# An antibody Fv against a threonyl-tRNA synthetase editing domain

The binder covered two helices, one rich in aspartate and one carrying lysines, along with an adjoining loop and strand. This surface belonged to a threonyl-tRNA synthetase editing domain-containing protein from Euryarchaeota. All structures and outcomes here were computed, and none was measured.

Target: MHLLFKHVDYIYWKTKKKAVKNREELNEENRERRIEEALLVYLAIEEGDSDKIDDAVNEILDVSGRIKAKRIVLFPFIHLFIDKPASPEVSMHILDEITKKLGMEVYRIPFGWYKEYEYRSKGHPLSTLSRRV

Starting Fv: VH: DVQLVESGGGLVQPGGSRKLSCAASGFTVGKRNMHWVRQAPEKGLEWVAYILPVVGNKYYADTVKGRFTISRDNPKNTLFLQMTSLRSEDTAMYYCARHFVGTSGGRLAMDVWGAGTTVTVSS VL: DIQLTQSPASLAVSLGQRVTISCRASESVKSSSYNYLQWYQQKPGQPPKLLIYAASNLASGVPARFSGSGSGTDFSLNIHPVEEDDIAMYFCQQSKSSSFTFGGGTKLEIK

Predicted structure:
């Protein structure tokens, strides 16, 4: 699983067209949203990453602790250039397990939708980090 | 002061329905993992259901799946357990509980519990 | 489901003694370096109270005479010195699987 961290002033997204058949259900809270002061976490989920859930949670908590982030925005990257992406069903399960195990204020950019989005990186030395688990 | 207060218990006939409430104060229910746990006199503690913070995905023990629904009302800061098709084995004290949040551990630990409300399923 | 077996089921001790309560899991509750094992105290007529999380971490406000140890499948709760306020049921709980499970409980009494 590949993780890219952005410490942001804000992240805005708006869902567009459906990208896959098996996708996260939209509601009033996740269709379009702006989150202030967050750790934005891009996740590239691969086959076999069910065994990496705890490692991913540990990396997210480590980075969150170092920048003292109080809220997290998970951004699944189904379209990253990886050899063996996990199925949509497995990807959503892994996201649910990560959300559960973080247990803090966690937002999710909806899996399986095309999105327009923007964010402002805070631009300090720890505002962009990457991890592979 | 952090507090959870359950209500809505009582006597119910087999096959009946009941909705339990859990009023929270001192924290925001929609921003935490929230759980229902029950305790039958014969069985000790049994986890029933939880709801994820924000996204609101719901999970159930196999013993209640399809019959019970966890939900919340964020404006009222209240957690619910809708119970249907009640059976005698559902007789228990029902607790709501808050998930602990910590940077080094305590994931899925339940740090705050309500006093409970009793559901008795009897003819 | 991960089954948790506690021993003993009950015990009675004198004030000031040491108590050890055991919890054995049917499969490992450890993932990476983290043990998904909690201990709760339940006094008569009260809800459970968190004592120990992640096998060995003391919850806020819990006296230092409580301690937890173990890893993987074998865990212990220690109480020393035992005080009258410790009369309760004690439960271990695992949270590694999607189906949370509790041990059967251990009743502590004072002689």
């Amino acid at each position: 699983m590949h993780l890219l961290f952005k410490h942001v002033d804000y992240i805005y997204w708006k869902t567009k067209k459906k990208a896959v058949k098996n996708r996260e259900e939209l509601n009033e809270e996740n269709r379009e949203r702006r989150i202030e002061e967050a750790l934005l976490v891009y996740l590239a989920i691969e086959e076999g990453d069910s065994d990496k859930i705890d490692d991913a949670v540990n990396e997210i908590l480590d980075v969150s602790g170092r920048i003292k982030a109080k809220r997290i925005v998970l951004f699944p990257f189904i379209h990253l250039f990886i050899d063996k992406p996990a199925s949509p069903e497995v990807s959503m399960h892994i996201l649910d397990e990560i959300t559960k195990k973080l247990g803090m204020e966690v937002y999710r950019i909806p899996f399986g939708w095309y999105k327009e989005y923007e964010y402002r990186s805070k631009g300090h030395p720890l505002s962009t980090l990457s991890r592979r688990v | 002061d952090v507090q959870l207060v359950e209500s809505g218990g009582g006597l119910v006939q087999p096959g009946g329905s009941r909705k339990l409430s859990c009023a929270a104060s001192g924290f925001t229910v929609g921003k935490r993992n929230m759980h229902w746990v029950r305790q039958a006199p014969e069985k000790g503690l049994e986890w029933v259901a939880y709801i994820l913070p924000v996204v609101g995905n719901k999970y159930y023990a196999d013993t209640v799946k399809g019959r019970f629904t966890i939900s919340r009302d964020n404006p009222k800061n209240t957690l619910f357990l809708q119970m249907t098709s009640l059976r005698s084995e559902d007789t228990a004290m029902y607790y709501c509980a808050r998930h602990f949040v910590g940077t080094s551990g305590g994931r899925l630990a339940m740090d705050v519990w309500g006093a409970g409300t009793t559901v008795t399923v009897s003819s | 489901d991960i089954q948790l077996t506690q021993s003993p089921a009950s015990l009675a001790v004198s004030l000031g003694q040491r108590v050890t309560i055991s919890c054995r899991a049917s499969e490992s509750v450890k993932s990476s370096s983290y043990n998904y094992l909690q201990w709760y105290q339940q006094k008569p007529g009260q809800p459970p109270k968190l004592l120990i999380y992640a096998a060995s971490n003391l919850a806020s406000g819990v006296p230092a005479r409580f301690s937890g140890s173990g890893s993987g499948t074998d865990f212990s709760l220690n109480i020393h010195p035992v005080e009258e306020d410790d009369i309760a049921m004690y439960f271990c709980q695992q949270s590694k699987s999607s189906s949370f499970t509790f041990g059967g409980g251990t009743k502590l009494e004072i002689k």

Numbering runs sequentially along each chain. Binder residues are marked heavy or light, and all others belong to the target. Each candidate was made from, and compared with, the best design so far, called the template.

## 1. Heavy K31D

Heavy Lys31, in CDR-H1, lay against Glu105 and formed a salt bridge with it. Aspartate sharply reduced predicted binding, leaving no reliable pose. The charge reversal probably turned attraction to Glu105 into repulsion.

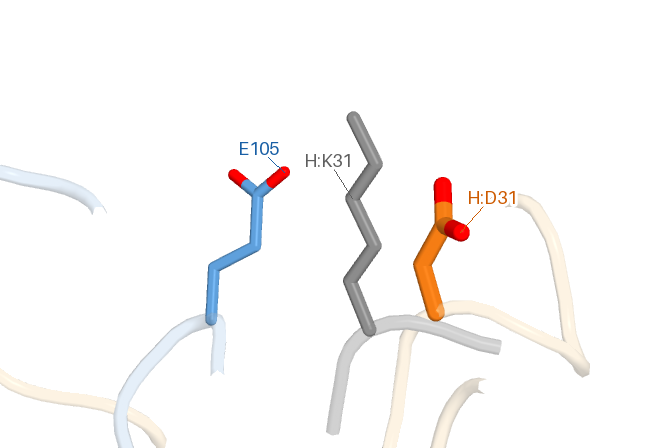
Heavy K31D near Glu105, with the old side chain gray, the new one orange and target residues blue. In every panel, a dashed line is a polar contact in that particular model; the description keeps to bonds found in a majority of the models.

## 2. Heavy V55Y + H99Q

Heavy Val55 (CDR-H2) rested on Arg108, while heavy His99 (CDR-H3) grazed Lys100 and Gly103. The modelled interface improved, and this candidate became the template.

Heavy Tyr55 spread across Glu29, Asn30, Tyr107 and Arg108, hydrogen-bonding to the Arg108 backbone, and heavy Gln99 bonded to the Lys100 backbone. Either mutation could have outweighed the accompanying losses: heavy Val54's contact with Val106 and heavy Asn57's bond to Asp96.

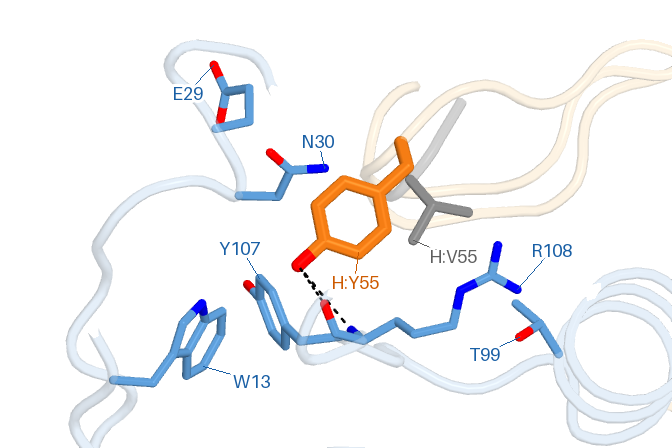
Heavy V55Y with Glu29, Asn30, Tyr107 and Arg108.

## 3. Heavy V54I + R107S

Heavy Val54 (CDR-H2) touched Tyr107, and heavy Arg107 (CDR-H3) lay along Val57 and Leu61 while hydrogen-bonding to Asn58. Predicted binding was essentially unchanged, so the template stayed.

Heavy Ile54 reached Glu105 as well as Tyr107, but heavy Ser107 made no lasting contact. New backbone hydrogen bonds joined heavy Lys31 to Glu105 and heavy Asn33 to Gly103, perhaps compensating for the missing arginine.

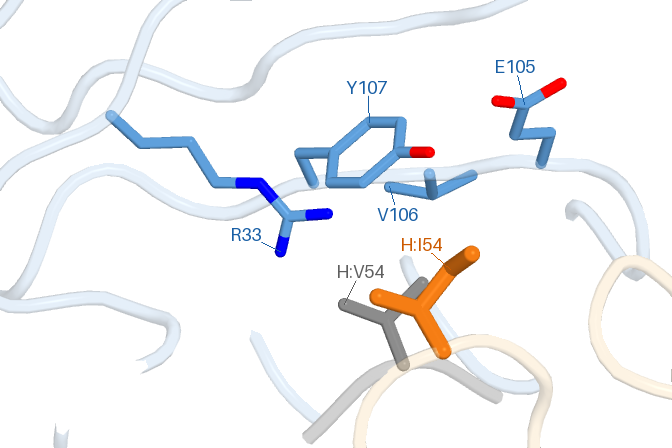
Heavy V54I with Glu105, Val106 and Tyr107.

## 4. Heavy G105Y

Heavy Gly105, in CDR-H3, had no persistent contact with the target. Tyrosine was predicted to be tolerated, without displacing the template. The ring found no steady partner either, which likely explained why its bulk made little difference.

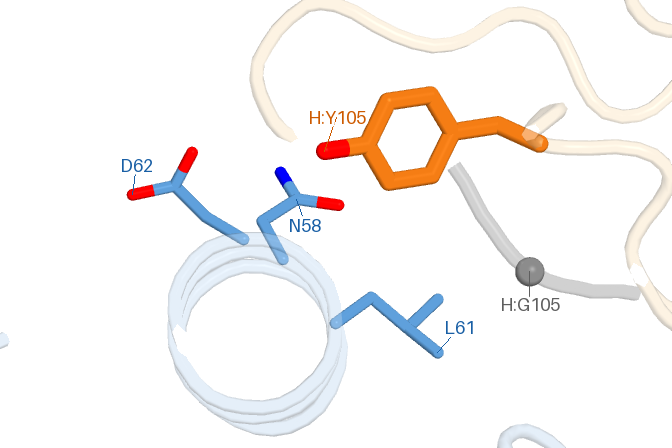
Heavy G105Y near Asn58, Leu61 and Asp62, with the old binder overlaid on the new pose.

## 5. Heavy R32S + Y50P + G106N

Heavy Tyr50 (CDR-H2) lay against Lys100 and hydrogen-bonded to it. Heavy Arg32 (CDR-H1) only brushed Gly103, and heavy Gly106 (CDR-H3) had no stable partner.

The combination was predicted to be severely damaging, and its pose was uncertain. Proline removed the ring and hydroxyl that met Lys100 and may have distorted the binder's strand, although the other mutations could also have contributed.

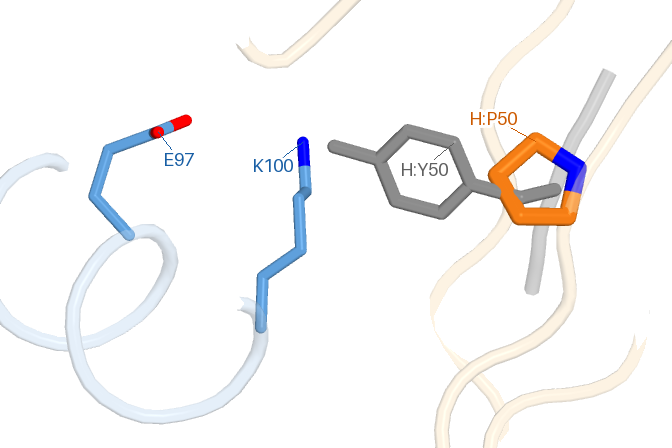
Heavy Y50P with Glu97 and Lys100.

## 6. Heavy L52H + V101W

Heavy Leu52 (CDR-H2) sat against Thr99 and Lys100, and heavy Val101 (CDR-H3) against Gly103. Predicted affinity decreased steeply, with no dependable binding mode. Tryptophan may have been too large so near the target backbone, but its effect was not separated from that of histidine.

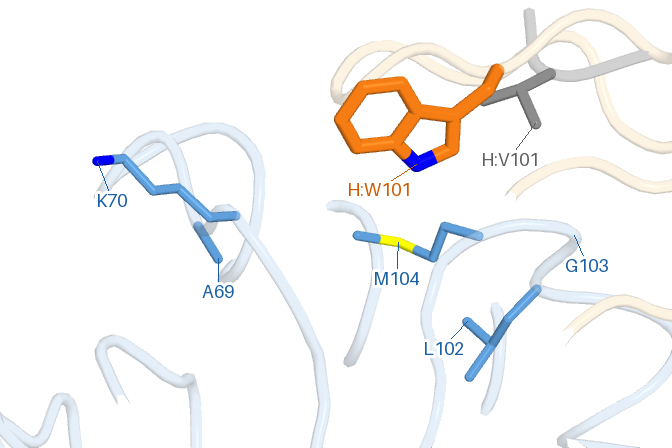
Heavy V101W with Leu102, Gly103 and Met104.

## 7. Heavy P53Y

Heavy Pro53, in CDR-H2, made only glancing contact with Met104. With tyrosine, the modelled interface deteriorated so badly that the Fv could not be placed with confidence. Proline may have held the loop in shape, or the space beside Met104 may have been too tight for an aromatic ring.

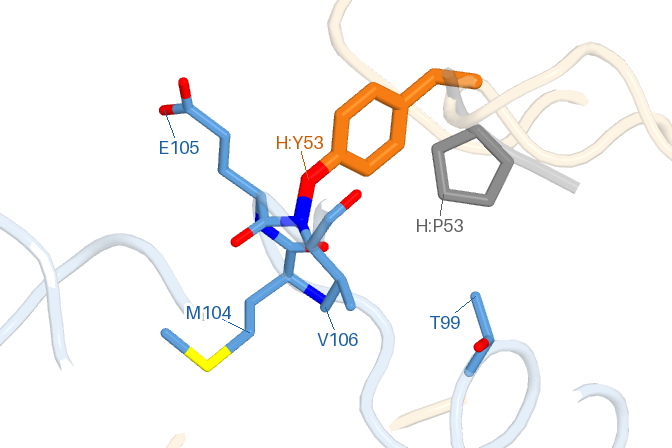
Heavy P53Y with Thr99, Met104, Glu105 and Val106.

## 8. Heavy Y55M + N57I + G106F

Heavy Tyr55 covered the patch around Tyr107 and Arg108, heavy Asn57 (CDR-H2) skimmed Asp96, and heavy Gly106 lacked a regular contact. The predicted effect was strongly negative, and no trustworthy pose emerged. Methionine could not reproduce tyrosine's side-chain hydrogen bonding, but isoleucine beside an acid, or the loss of a flexible glycine, could equally have mattered.

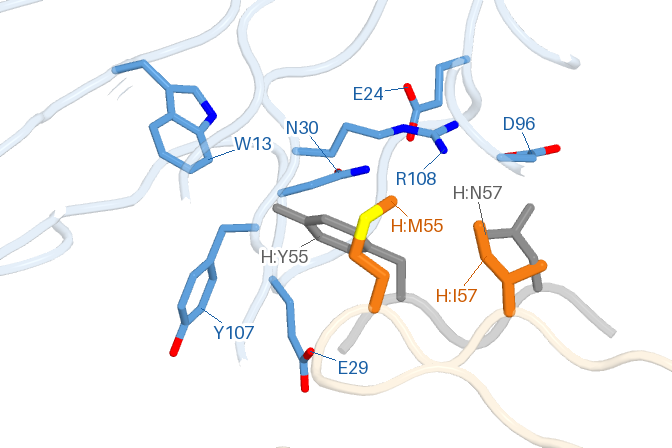
Heavy Y55M + N57I with Glu29, Asp96, Tyr107 and Arg108.

## 9. Heavy V54W + Y55I + light S97W

Heavy Val54 and heavy Tyr55 both touched Tyr107, with the latter also reaching Glu29, Asn30 and Arg108. Light Ser97 (CDR-L3) just reached Lys100.

Predicted binding was greatly reduced, and the complex was poorly defined. Tryptophans in place of small residues may have crowded the interface, though no single mutation could be blamed.

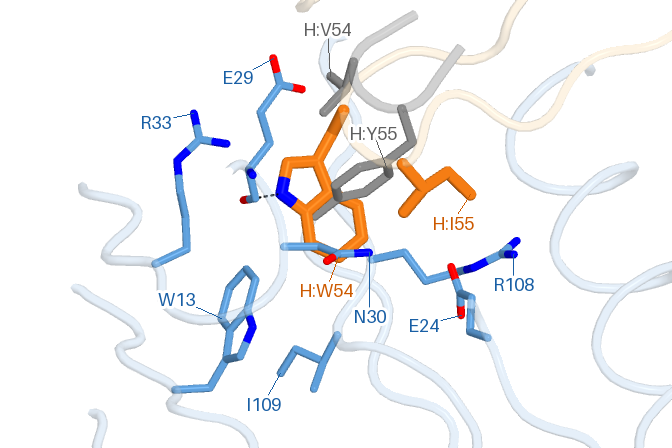
Heavy V54W + Y55I with Glu29, Asn30, Arg33 and Arg108.

## 10. Heavy S104R + R107N + light Y36G

Heavy Ser104 (CDR-H3) grazed Leu61, and heavy Arg107 engaged Val57, Asn58 and Leu61. Light Tyr36 (CDR-L1) rested on Asp54 and hydrogen-bonded to it. Together the mutations were predicted to be advantageous, and they entered the template.

Heavy Arg104 only brushed Asn58, heavy Asn107 lay on Leu61, and light Gly36 had no steady contact. Elsewhere, heavy Asn33 gained a backbone-to-backbone bond with Gly103 and heavy Pro53 settled against Met104, while heavy Tyr50 stopped packing against Lys100. Removing bulky side chains may have let the Fv reseat, since the mutated residues' own contacts did not explain the gain.

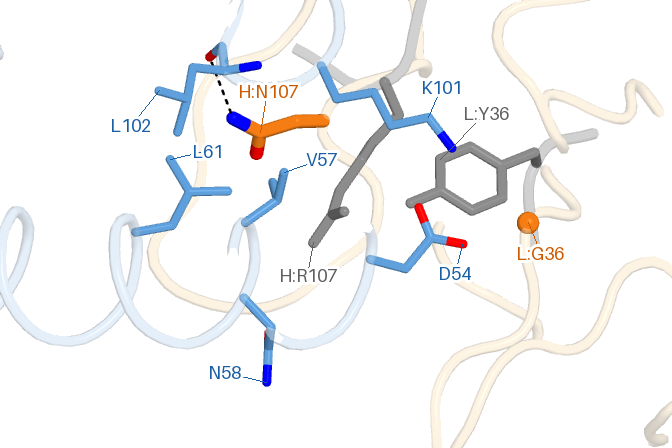
Heavy R107N + light Y36G with Asp54, Val57, Asn58 and Leu61.

## 11. Heavy V54M + G102I

Heavy Val54 now touched Glu105 and Tyr107, while heavy Gly102 (CDR-H3) lightly met Leu61. The modelled interface deteriorated drastically and yielded no credible pose. Methionine may have fitted less well than a compact, branched side chain, or isoleucine may have prevented a turn that glycine allowed.

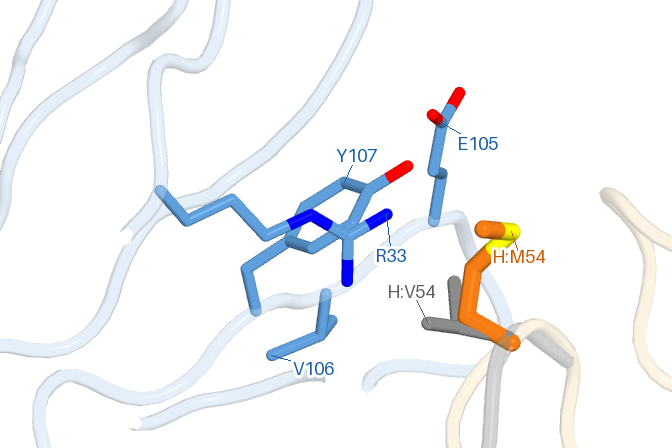
Heavy V54M with Glu105, Val106 and Tyr107, the variant overlaid on the earlier design's pose.

## 12. Heavy Y55P

In this template, heavy Tyr55 lay against Tyr107 and bonded to the Arg108 backbone. Proline increased predicted affinity and was carried forward.

Heavy Pro55 itself scarcely reached Glu29. However, heavy Gln99 regained its bond to the Lys100 backbone, heavy Val101 shifted from Met104 to Leu61, and heavy Asn107 met Lys101. Packing of heavy Leu52 on Lys100 and heavy Val54 on Glu105 was lost. Proline may have stiffened CDR-H2 in a shape that seated CDR-H3 better, making tyrosine's contacts dispensable.

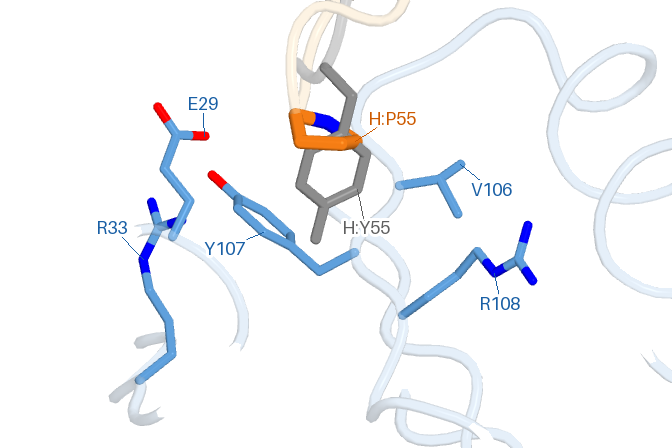
Heavy Y55P with Glu29, Tyr107 and Arg108.

## 13. Heavy L52E

By now, heavy Leu52 only skimmed Thr99 and Lys100. Glutamate left predicted binding about the same and was not adopted. It made the same faint contacts, with no salt bridge to Lys100, suggesting that the position had become peripheral. A new backbone hydrogen bond from light Ser33 to Asp55 brought no evident benefit.

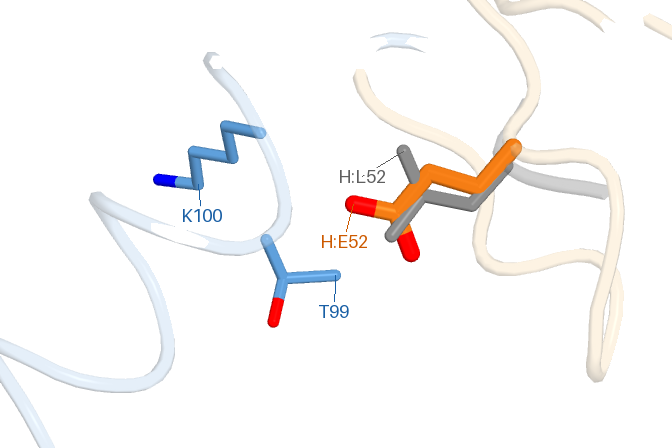
Heavy L52E with Thr99 and Lys100.

## 14. Light Y34G

Light Tyr34, in CDR-L1, lay across Asp54 and Asn58. Glycine was predicted to be highly damaging, and no convincing pose remained. The mutation probably removed important cover from the acidic helix and may also have loosened the loop.

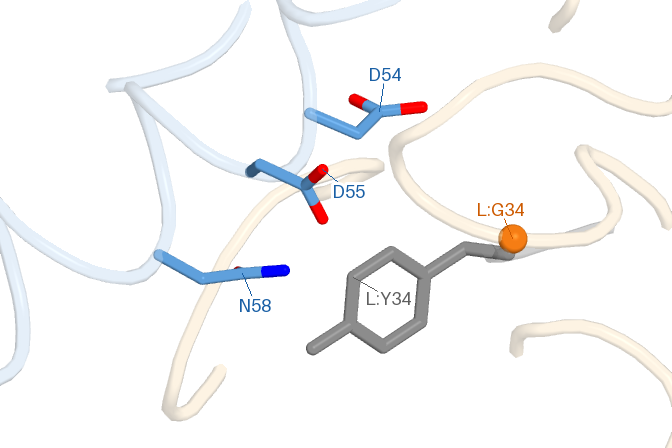
Light Y34G with Asp54, Asp55 and Asn58, the variant overlaid on the earlier design's pose.

## The best design and what the target favored

Candidate 12 was the best overall, with a confidently modelled interface and predicted binding far better than at the start. It carried heavy V55P + H99Q + S104R + R107N + light Y36G.

Final Fv: VH: DVQLVESGGGLVQPGGSRKLSCAASGFTVGKRNMHWVRQAPEKGLEWVAYILPVPGNKYYADTVKGRFTISRDNPKNTLFLQMTSLRSEDTAMYYCARQFVGTRGGNLAMDVWGAGTTVTVSS VL: DIQLTQSPASLAVSLGQRVTISCRASESVKSSSYNGLQWYQQKPGQPPKLLIYAASNLASGVPARFSGSGSGTDFSLNIHPVEEDDIAMYFCQQSKSSSFTFGGGTKLEIK

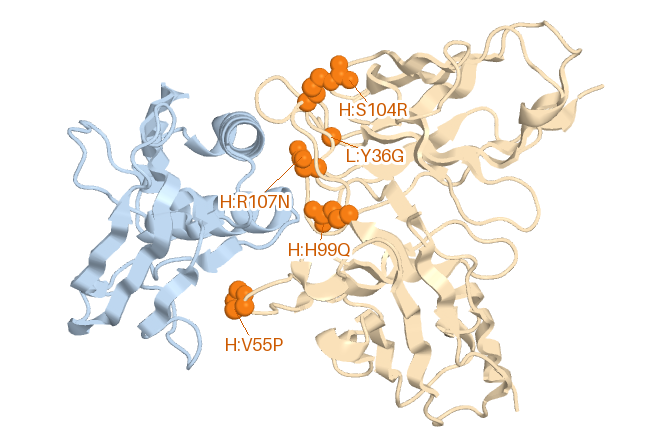
The final complex, with the target pale blue, the binder pale orange and side chains that differ from the start as orange spheres.

On the acidic helix, the predictions favored small hydrogen-bonding side chains beside an aromatic ring. Light Ser31, Ser32 and Ser33 together engaged Asp51, Asp54 and Asp55, while light Tyr34 covered Asp54 and Asn58.

In the center, they favored modest side chains and bonds to the target backbone. Heavy Asn33 and Gln99 bonded to Lys100, heavy Asn33 to Gly103, and heavy Lys31 to Glu105, although that lysine ended near the like-charged Arg71. Heavy Val101, Thr103, Asn107 and Leu108 shared the surface formed by Val57, Leu61 and Lys101, and heavy Tyr59 lay on Lys100. Toward the strand, compact residues were preferred: heavy Pro53 against Met104, heavy Val54 against Tyr107, and proline at heavy 55.

The clearest changes to avoid were aspartate at heavy 31, tyrosine at heavy 53 and glycine at light 34. Proline at heavy 50, tryptophan at heavy 54, heavy 101 or light 97, and replacement of heavy Gly102 or Gly106 were also suspect, but were tested only in combinations.